A minibinder for a Klebsiella pneumoniae LamG-like domain

The binder covers a largely hydrophobic surface on the LamG-like jellyroll fold domain-containing protein from Klebsiella pneumoniae. Two target strands offer their backbones for pairing here, with loops and part of a helix around them.

Target sequence: LSGLSFLTAFRLSAVDVFQYVLDCRDLTPGTGHGYAITFNPAGQRLELRVGWPDGSQGIYFQEGKTIVAGQWYVACGVISPNRNHKLTLSDGTAIAASPTGYLANVAGSPLMLGASAAGSSMLKGDIGFFGAWGNEFSAGDITNAIALGTSIMTGRGETV

Starting binder, 64 residues: MYVRIDPEKIGENYEFLIDLSDPKSPILIVYTDSDDESDLDSLSIEAVDEDGTKVRVKIVRKKI

Backbone model:
Amino acid sequence: LSGLSFLTAFRLSAVDVFQYVLDCRDLTPGTGHGYAITFNPAGQRLELRVGWPDGSQGIYFQEGKTIVAGQWYVACGVISPNRNHKLTLSDGTAIAASPTGYLANVAGSPLMLGASAAGSSMLKGDIGFFGAWGNEFSAGDITNAIALGTSIMTGRGETV
Amino acid sequence: MYVRIDPEKIGENYEFLIDLSDPKSPILIVYTDSDDESDLDSLSIEAVDEDGTKVRVKIVRKKI
């Protein structure tokens, strides 16, 4: 597995409820893996969640960064086979997972945009696009990807 | 709205973009240098709008 990188744009219409931007976790004990992007109202914050083989998960966020209702964000995620996962946002948010989890692309593990893998805690908001690449982005790639995603959204008349 | 993508090839042999600028008319764009038309048959995608109604996803191949 050579890693995975993705790019998405989202905005939240409500910031008072736990909700998913995306989820592809399988937390079955013994084979746990996958990742999610969640919004947690308890700190008004975005979280990167990464599954562990024992069925638990790591939850990572940047202190002091909040999501504002109605604001578009472009998010670039990197899922690394060396566990150096990252989630970088257009507002300067920089979330880094400790090297503490496994992530593998597993047959039959769907990617859900706008809800949990089980279809719950649905996004109250919009997703503008989602794209993925089968490689681990460098820091320069992340910068370029966010610029690309921002350009996509401003080309539609949105402010990022 | 949510979009469920169930392709085992996410992040392996494909680059793709799901355009949700119109949530009632989502478009999946698959970028590939492959001539193998059957690769698209392994993609499973379902979209549900904010009213809970299933919507058809248009799939477009762009050769690179």
């Amino acid at each position: 597995l050579s890693g995975l990188s993705f790019l998405t744009a989202f905005r939240l219409s409500a910031v008072d409820v736990f909700q998913y931007v995306l989820d592809c976790r399988d937390l079955t004990p013994g084979t746990g893996h996958g990742y999610a992007i969640t919004f947690n109202p308890a700190g008004q914050r975005l979280e990167l969640r990464v599954g562990w083989p024992d069925g638990s998960q790591g939850i990572y966020f940047q202190e002091g960064k909040t999501i504002v209702a109605g604001q578009w964000y472009v998010a670039c995620g990197v899922i690394s086979p060396n566990r150096n996962h990252k989630l970088t946002l257009s507002d300067g948010t920089a979330i880094a997972a400790s090297p503490t989890g496994y992530l593998a692309n597993v047959a039959g593990s769907p990617l859900m945009l706008g809800a949990s893998a089980a279809g719950s805690s649905m996004l109250k908001g919009d997703i503008g696009f989602f794209g993925a690449w089968g490689n681990e982005f460098s820091a320069g790639d992340i910068t370029n990807a966010i610029a690309l995603g921002t350009s996509i959204m401003t080309g539609r008349g949105e402010t990022v | 709205m949510y979009v469920r993508i169930d392709p085992e090839k996410i992040g392996e042999n494909y680059e793709f973009l799901i355009d949700l600028s119109d949530p009632k008319s989502p478009i999946l764009i698959v970028y590939t240098d492959s001539d193998d038309e059957s690769d698209l048959d392994s993609l499973s995608i379902e979209a549900v709008d904010e009213d809970g109604t299933k919507v058809r996803v248009k799939i477009v191949r762009k050769k690179i």

At the start, the binder's first strand pairs with target L111 and L113, while its second strand and the following loop run along target A132, F130 and G128. All structures and outcomes here are computed predictions, and none comes from an experiment. Each trial applies one or more swaps to the running best and is compared with it.

1. The first trial is Y2F+L17Q. Binder Y2, on the first strand, lies against target M112, G114, A115 and M122, and binder L17, on the second, rests on target F129. The pair ranks worse, so the starting design stays. The variant cannot be placed reliably on the target. A polar amide may be a poor partner for the F129 ring, but its effect cannot be separated from the loss of the tyrosine hydroxyl.

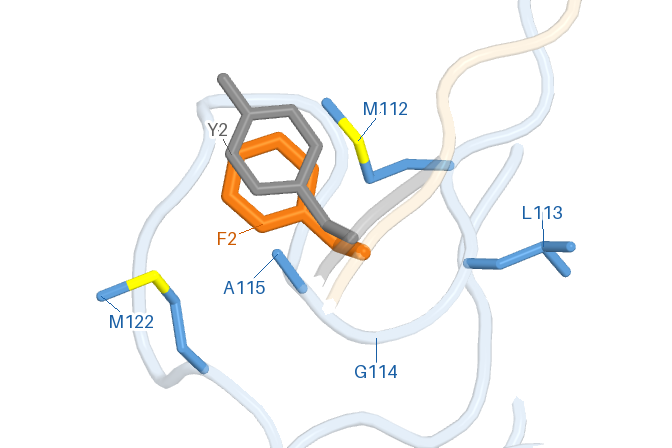
Y2F beside target M112, G114, A115 and M122, with the old side chain gray, the new one orange and target residues blue. Throughout, dashed lines are the polar contacts of just the one model drawn; only those that persist from model to model count as bonds in the text.

2. R4K+F16I also alters both strands. Binder R4 lies across target P110 and M112, while binder F16 contacts target F130 and A132 and pairs with the A132 backbone. This design ranks worse and is dropped. Its position is uncertain, so contacts offer no explanation, and either swap could be responsible.

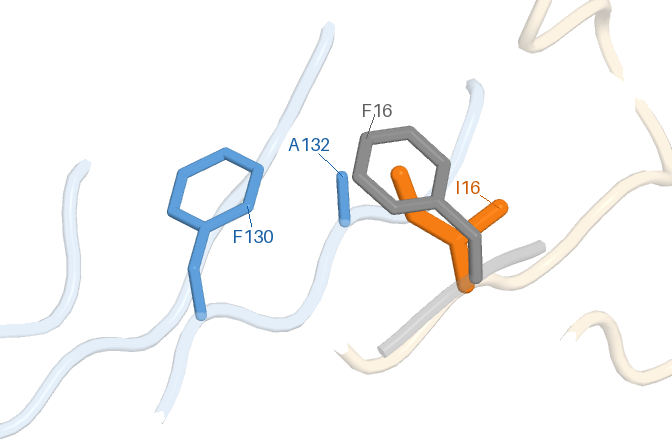
F16I with target F130 and A132.

3. In E12Q+L17R, the binder changes at loop residue E12, which grazes target G134, and at L17, the partner of target F129. The result ranks worse, leaving the running best unchanged. There is no dependable model of the complex. Both polar replacements for L17 have now accompanied a decline, hinting at a hydrophobic preference, though neither comes alone.

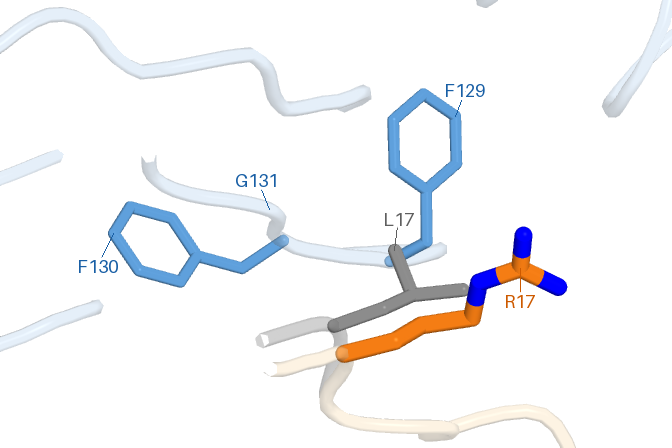
L17R with target F129, F130 and G131.

4. V3Y+R4N changes neighbors on the first strand. Binder V3 meets target L113 through both packing and backbone hydrogen bonding, and binder R4 covers target P110 and M112. The design ranks about the same and is not kept. Its new contacts cannot be read with confidence, so this says little about what either position prefers.

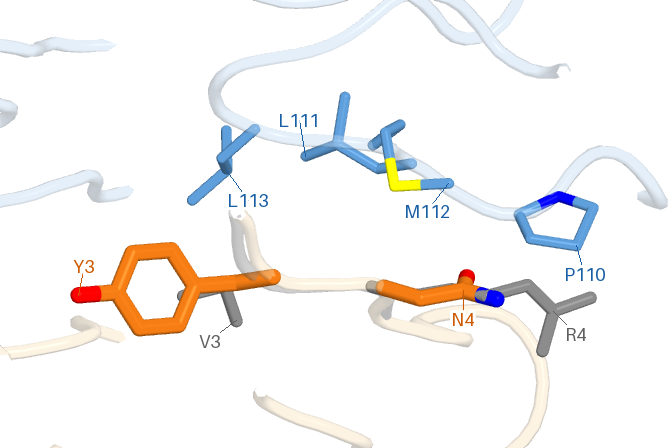
V3Y+R4N along target P110, L111, M112 and L113.

5. E8P+K9H falls in the loop between the two strands, where binder E8 only brushes target N105 and binder K9 has no lasting contact. It ranks far better, and both swaps enter the running best. Binder P8 now nestles against target A107, S109, P110 and L111, while binder H9 contacts target L4 and Y35 and hydrogen bonds to Y35. Proline may stiffen the loop, and histidine offers a ring that can both pack and hydrogen bond. The gain probably comes from engaging this part of the loop, with credit going to the pair.

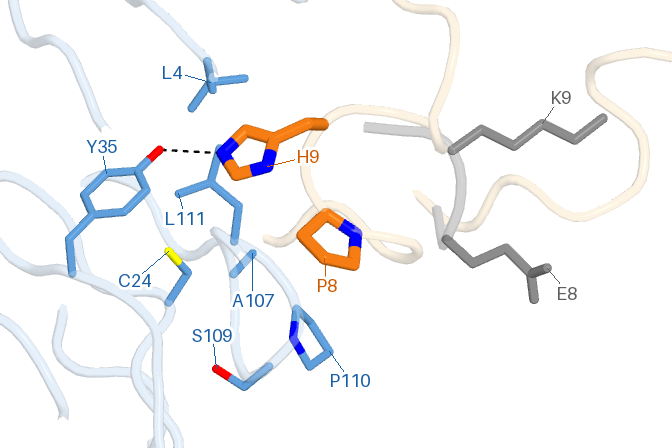
E8P+K9H near target L4, Y35, A107, P110 and L111, with the old binder laid onto the new pose.

6. Next comes I5S+D6L+Y14K+I18L. Binder I5 packs and pairs with target L111, binder D6 touches target P110, binder Y14 skims target A132 to G134, and binder I18 pairs with the backbone of target F130. The combination ranks far worse and is discarded, with no trustworthy placement to inspect. Serine would remove hydrophobic bulk beside L111, a plausible cost, but any of the swaps could contribute.

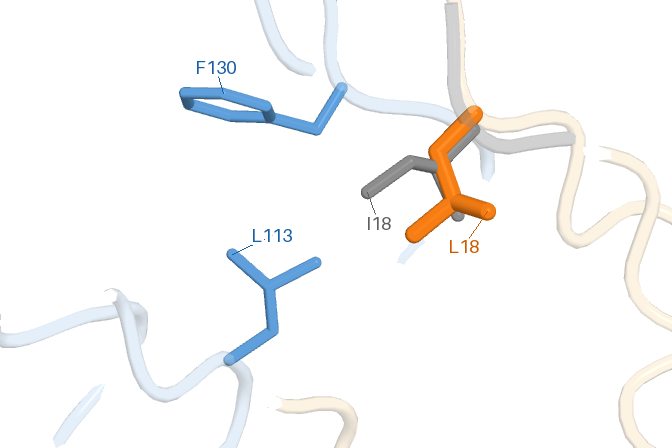
I18L with target L113 and F130.

7. H9I+L20V replaces binder H9, which packs against target L4 and hydrogen bonds to Y35, and binder L20, which rests on target I127 and pairs with G128. It ranks far worse, so both old residues stay. The prediction settles on no clear arrangement. An isoleucine side chain cannot make histidine's hydrogen bond, and valine has less reach than leucine, so either loss may matter.

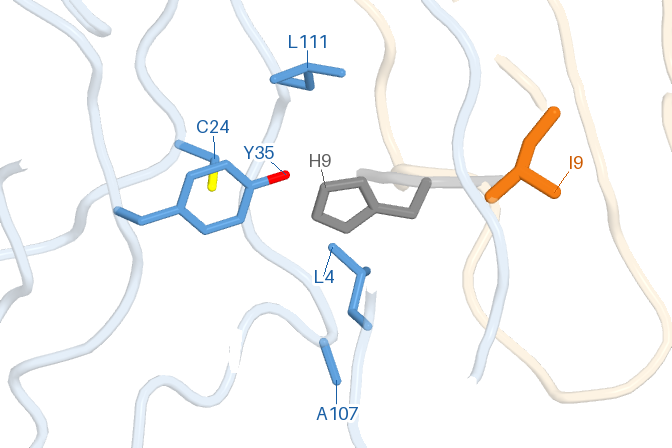
H9I among target L4, C24, Y35, A107 and L111.

8. L17F is a single swap at the second-strand leucine that lies on target F129. The design ranks better and becomes the running best. Binder F17 keeps the F129 contact and also reaches I152 on the target helix. The larger ring appears to bridge a hydrophobic patch between strand and helix, which fits the poorer showing of the designs with glutamine or arginine here.

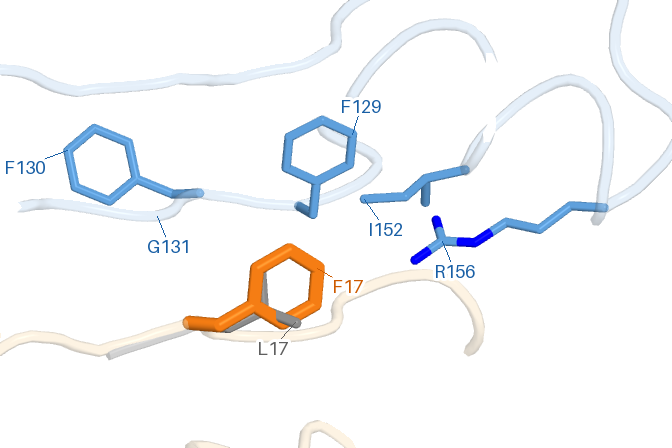
L17F with target F129, I152 and R156.

9. L20Y puts an aromatic ring where the binder's leucine contacts target I127 and hydrogen bonds to the G128 backbone. This ranks far worse, and leucine is retained. Binder Y20 preserves both interactions and also lies against G128, so the contacts do not explain the drop. Tyrosine's bulk or its hydroxyl may be hard to accommodate here.

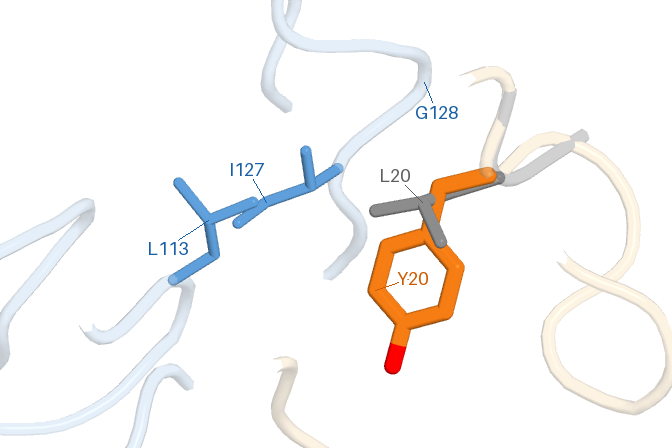
L20Y with target L113, I127 and G128.

10. E12N shortens and neutralizes a binder loop residue that has only a glancing contact with target G134. The ranking is essentially unchanged, and the running best keeps E12. Binder N12 finds no consistent partner, suggesting that this position contributes little in the present loop.

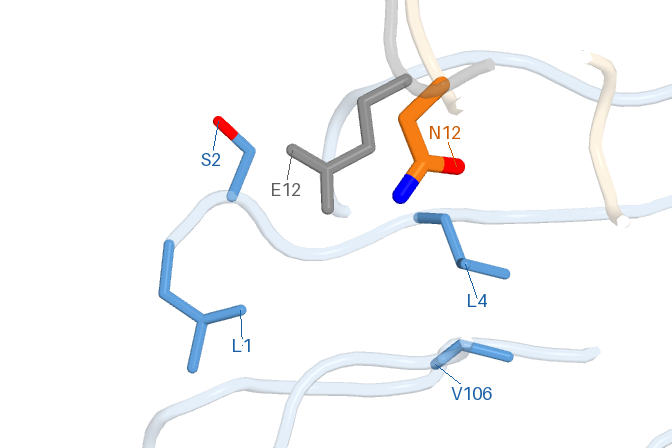
E12N with target L1, S2, L4 and V106.

11. Y2R+I10P+Y14V+F16I spans both strands and their connecting loop. In the running best, binder Y2 touches target M112 and G114, binder I10 has no stable partner, binder Y14 grazes target A132 and G134, and binder F16 sits on target F130 and A132. The set ranks better and is carried forward whole. Binder R2 lies against target A115 and M122, and binder I16 keeps the phenylalanine's contacts, while P10 and V14 make little or no contact. Elsewhere, binder H9 gains packing with target A132 and a hydrogen bond to the W133 backbone, and binder E12 bonds to the backbone of target S2. Binder P8 lets go of target A107, S109 and P110. The loop seems to have reseated, though no single swap can be credited. F16I, part of a worse design in trial 2, is at least tolerated in this company.

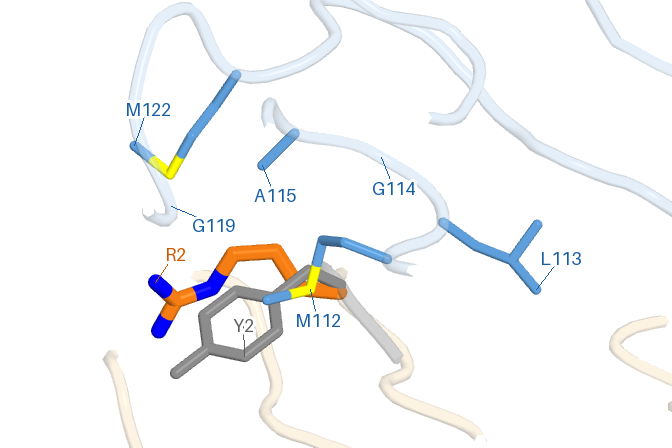
Y2R with target M112, G114, A115 and M122.

12. M1W+R2V+E15V+S21Q works around the edges of the interface. Binder M1 brushes target L113 and G114, binder R2 contacts target A115 and M122, binder E15 lies on target W133, and binder S21 meets target R156. The variant ranks far worse and is set aside. Binder W1 reaches target D126 and I127, binder V2 shifts to target M112, and V15 and Q21 keep the old partners. Binder P8 loses target L111 and binder H9 loses target L4, although the loop gains other contacts. That rearrangement may outweigh anything the tryptophan adds.

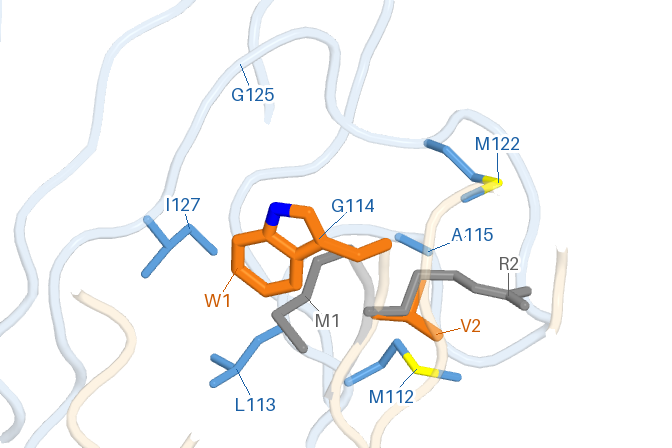
M1W+R2V with target M112, A115, M122 and I127.

13. H9P changes only the binder histidine that contacts target L4, Y35 and A132 and hydrogen bonds to Y35 and the W133 backbone. It ranks worse, and histidine stays. Binder P9 packs against target L111 and A132 but makes neither hydrogen bond, and binder E12 loses its contact with target L1 and its bond to the S2 backbone. Nonpolar packing seems an incomplete substitute for histidine's polar ring, consistent with the isoleucine variant in trial 7.

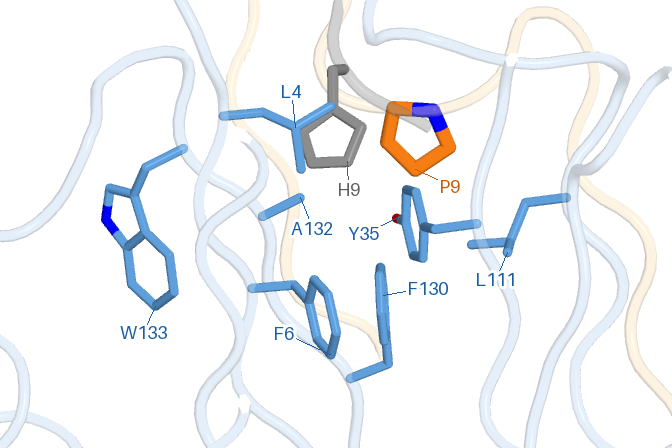
H9P with target L4, Y35, L111, A132 and W133.

14. The next trial is M1Y+R4M+E15Q+I16Y. Binder M1 skims target L113 and G114, binder R4 covers target P110 and M112, binder E15 touches target W133, and binder I16 packs against target F130 and A132. Together the swaps rank far worse, and none is kept. Binder Y1 hydrogen bonds to the backbone of target I127, and binder M4 and Q15 retain the old contacts. Binder Y16 keeps its backbone pairing but loses its packing, while binder H9 parts from target A132 and W133. A poor fit for tyrosine, where phenylalanine and isoleucine both pack, is a reasonable but unisolated explanation.

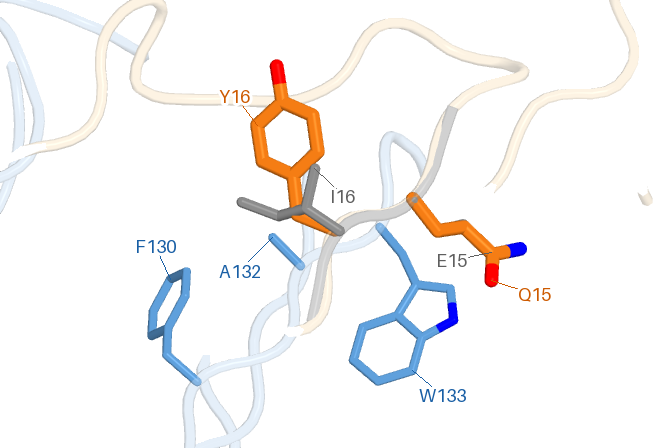
E15Q+I16Y with target F130, A132 and W133.

15. M1K+I5R+G11N+E12H changes two lightly engaged binder residues, M1 near target L113 and G114 and G11 near target L1 and G134. It also replaces binder I5, paired with target L111, and binder E12, which touches target L1 and hydrogen bonds to S2. The design ranks far worse, and the running best holds. No reliable geometry emerges. As in trial 6, a polar residue replaces I5 beside a target leucine, which may be costly, but both trials carry other swaps.

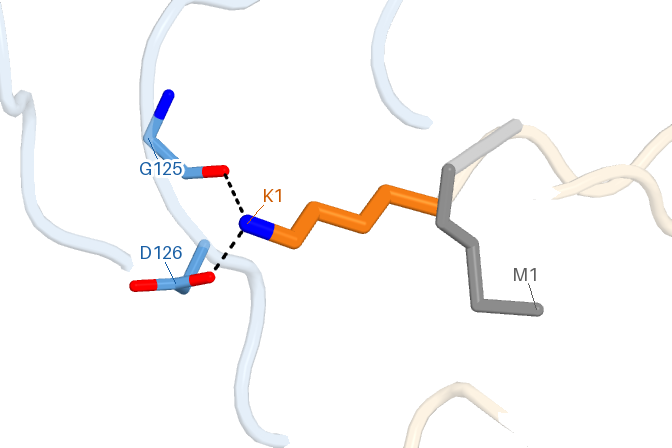
M1K with target G125 and D126.

16. I18M alters a second-strand residue that both packs against target F130 and pairs with its backbone. The swap ranks worse and is not adopted. Binder M18 keeps the backbone bond but loses the packing, and binder H9 again loses target A132 and W133 as the loop's contacts shift. Branched isoleucine favors a strand conformation and probably holds this segment more firmly than flexible methionine.

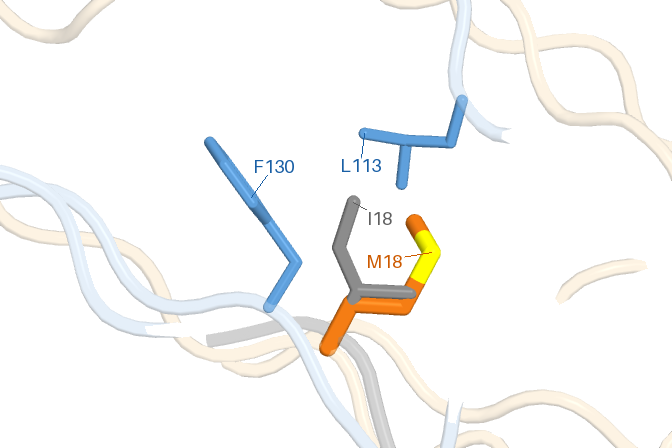
I18M with target L113 and F130.

The overall best is the design from trial 11, which carries Y2R+E8P+K9H+I10P+Y14V+F16I+L17F. It ranks far better than the start, and its interface is predicted with confidence.

Final binder sequence: MRVRIDPPHPGENVEIFIDLSDPKSPILIVYTDSDDESDLDSLSIEAVDEDGTKVRVKIVRKKI

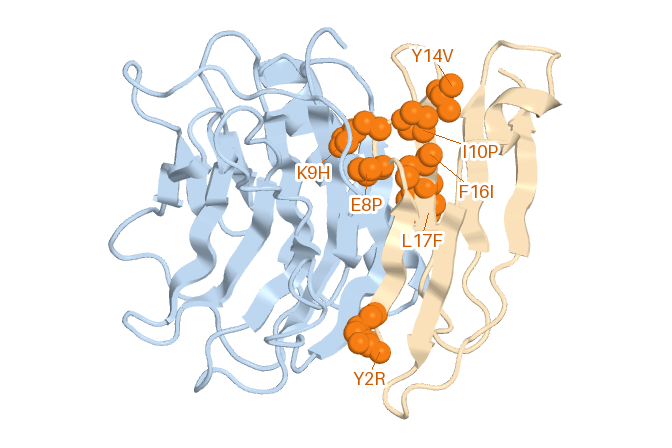
The final complex, with the target pale blue, the binder pale orange and side chains that differ from the start as orange spheres.

The predictions favor a binder that pairs with both target strands, through binder V3 and I5 against target L113 and L111, and binder I16, I18 and L20 against target A132, F130 and G128. Hydrophobic side chains suit this framework. Single swaps support phenylalanine over leucine at binder position 17, reaching target F129 and I152, along with isoleucine over methionine at 18 and leucine over tyrosine at 20. Binder D19 forms a salt bridge with target R156, though no trial tests it.

In the binder's connecting loop, the predictions favor P8 together with H9, whose ring hydrogen bonds to target Y35 and the W133 backbone. They argue against replacing that histidine with a nonpolar residue. Less firmly, since the evidence comes from combined swaps, they also favor avoiding polar side chains at binder positions 5 and 17 and tyrosine at 16.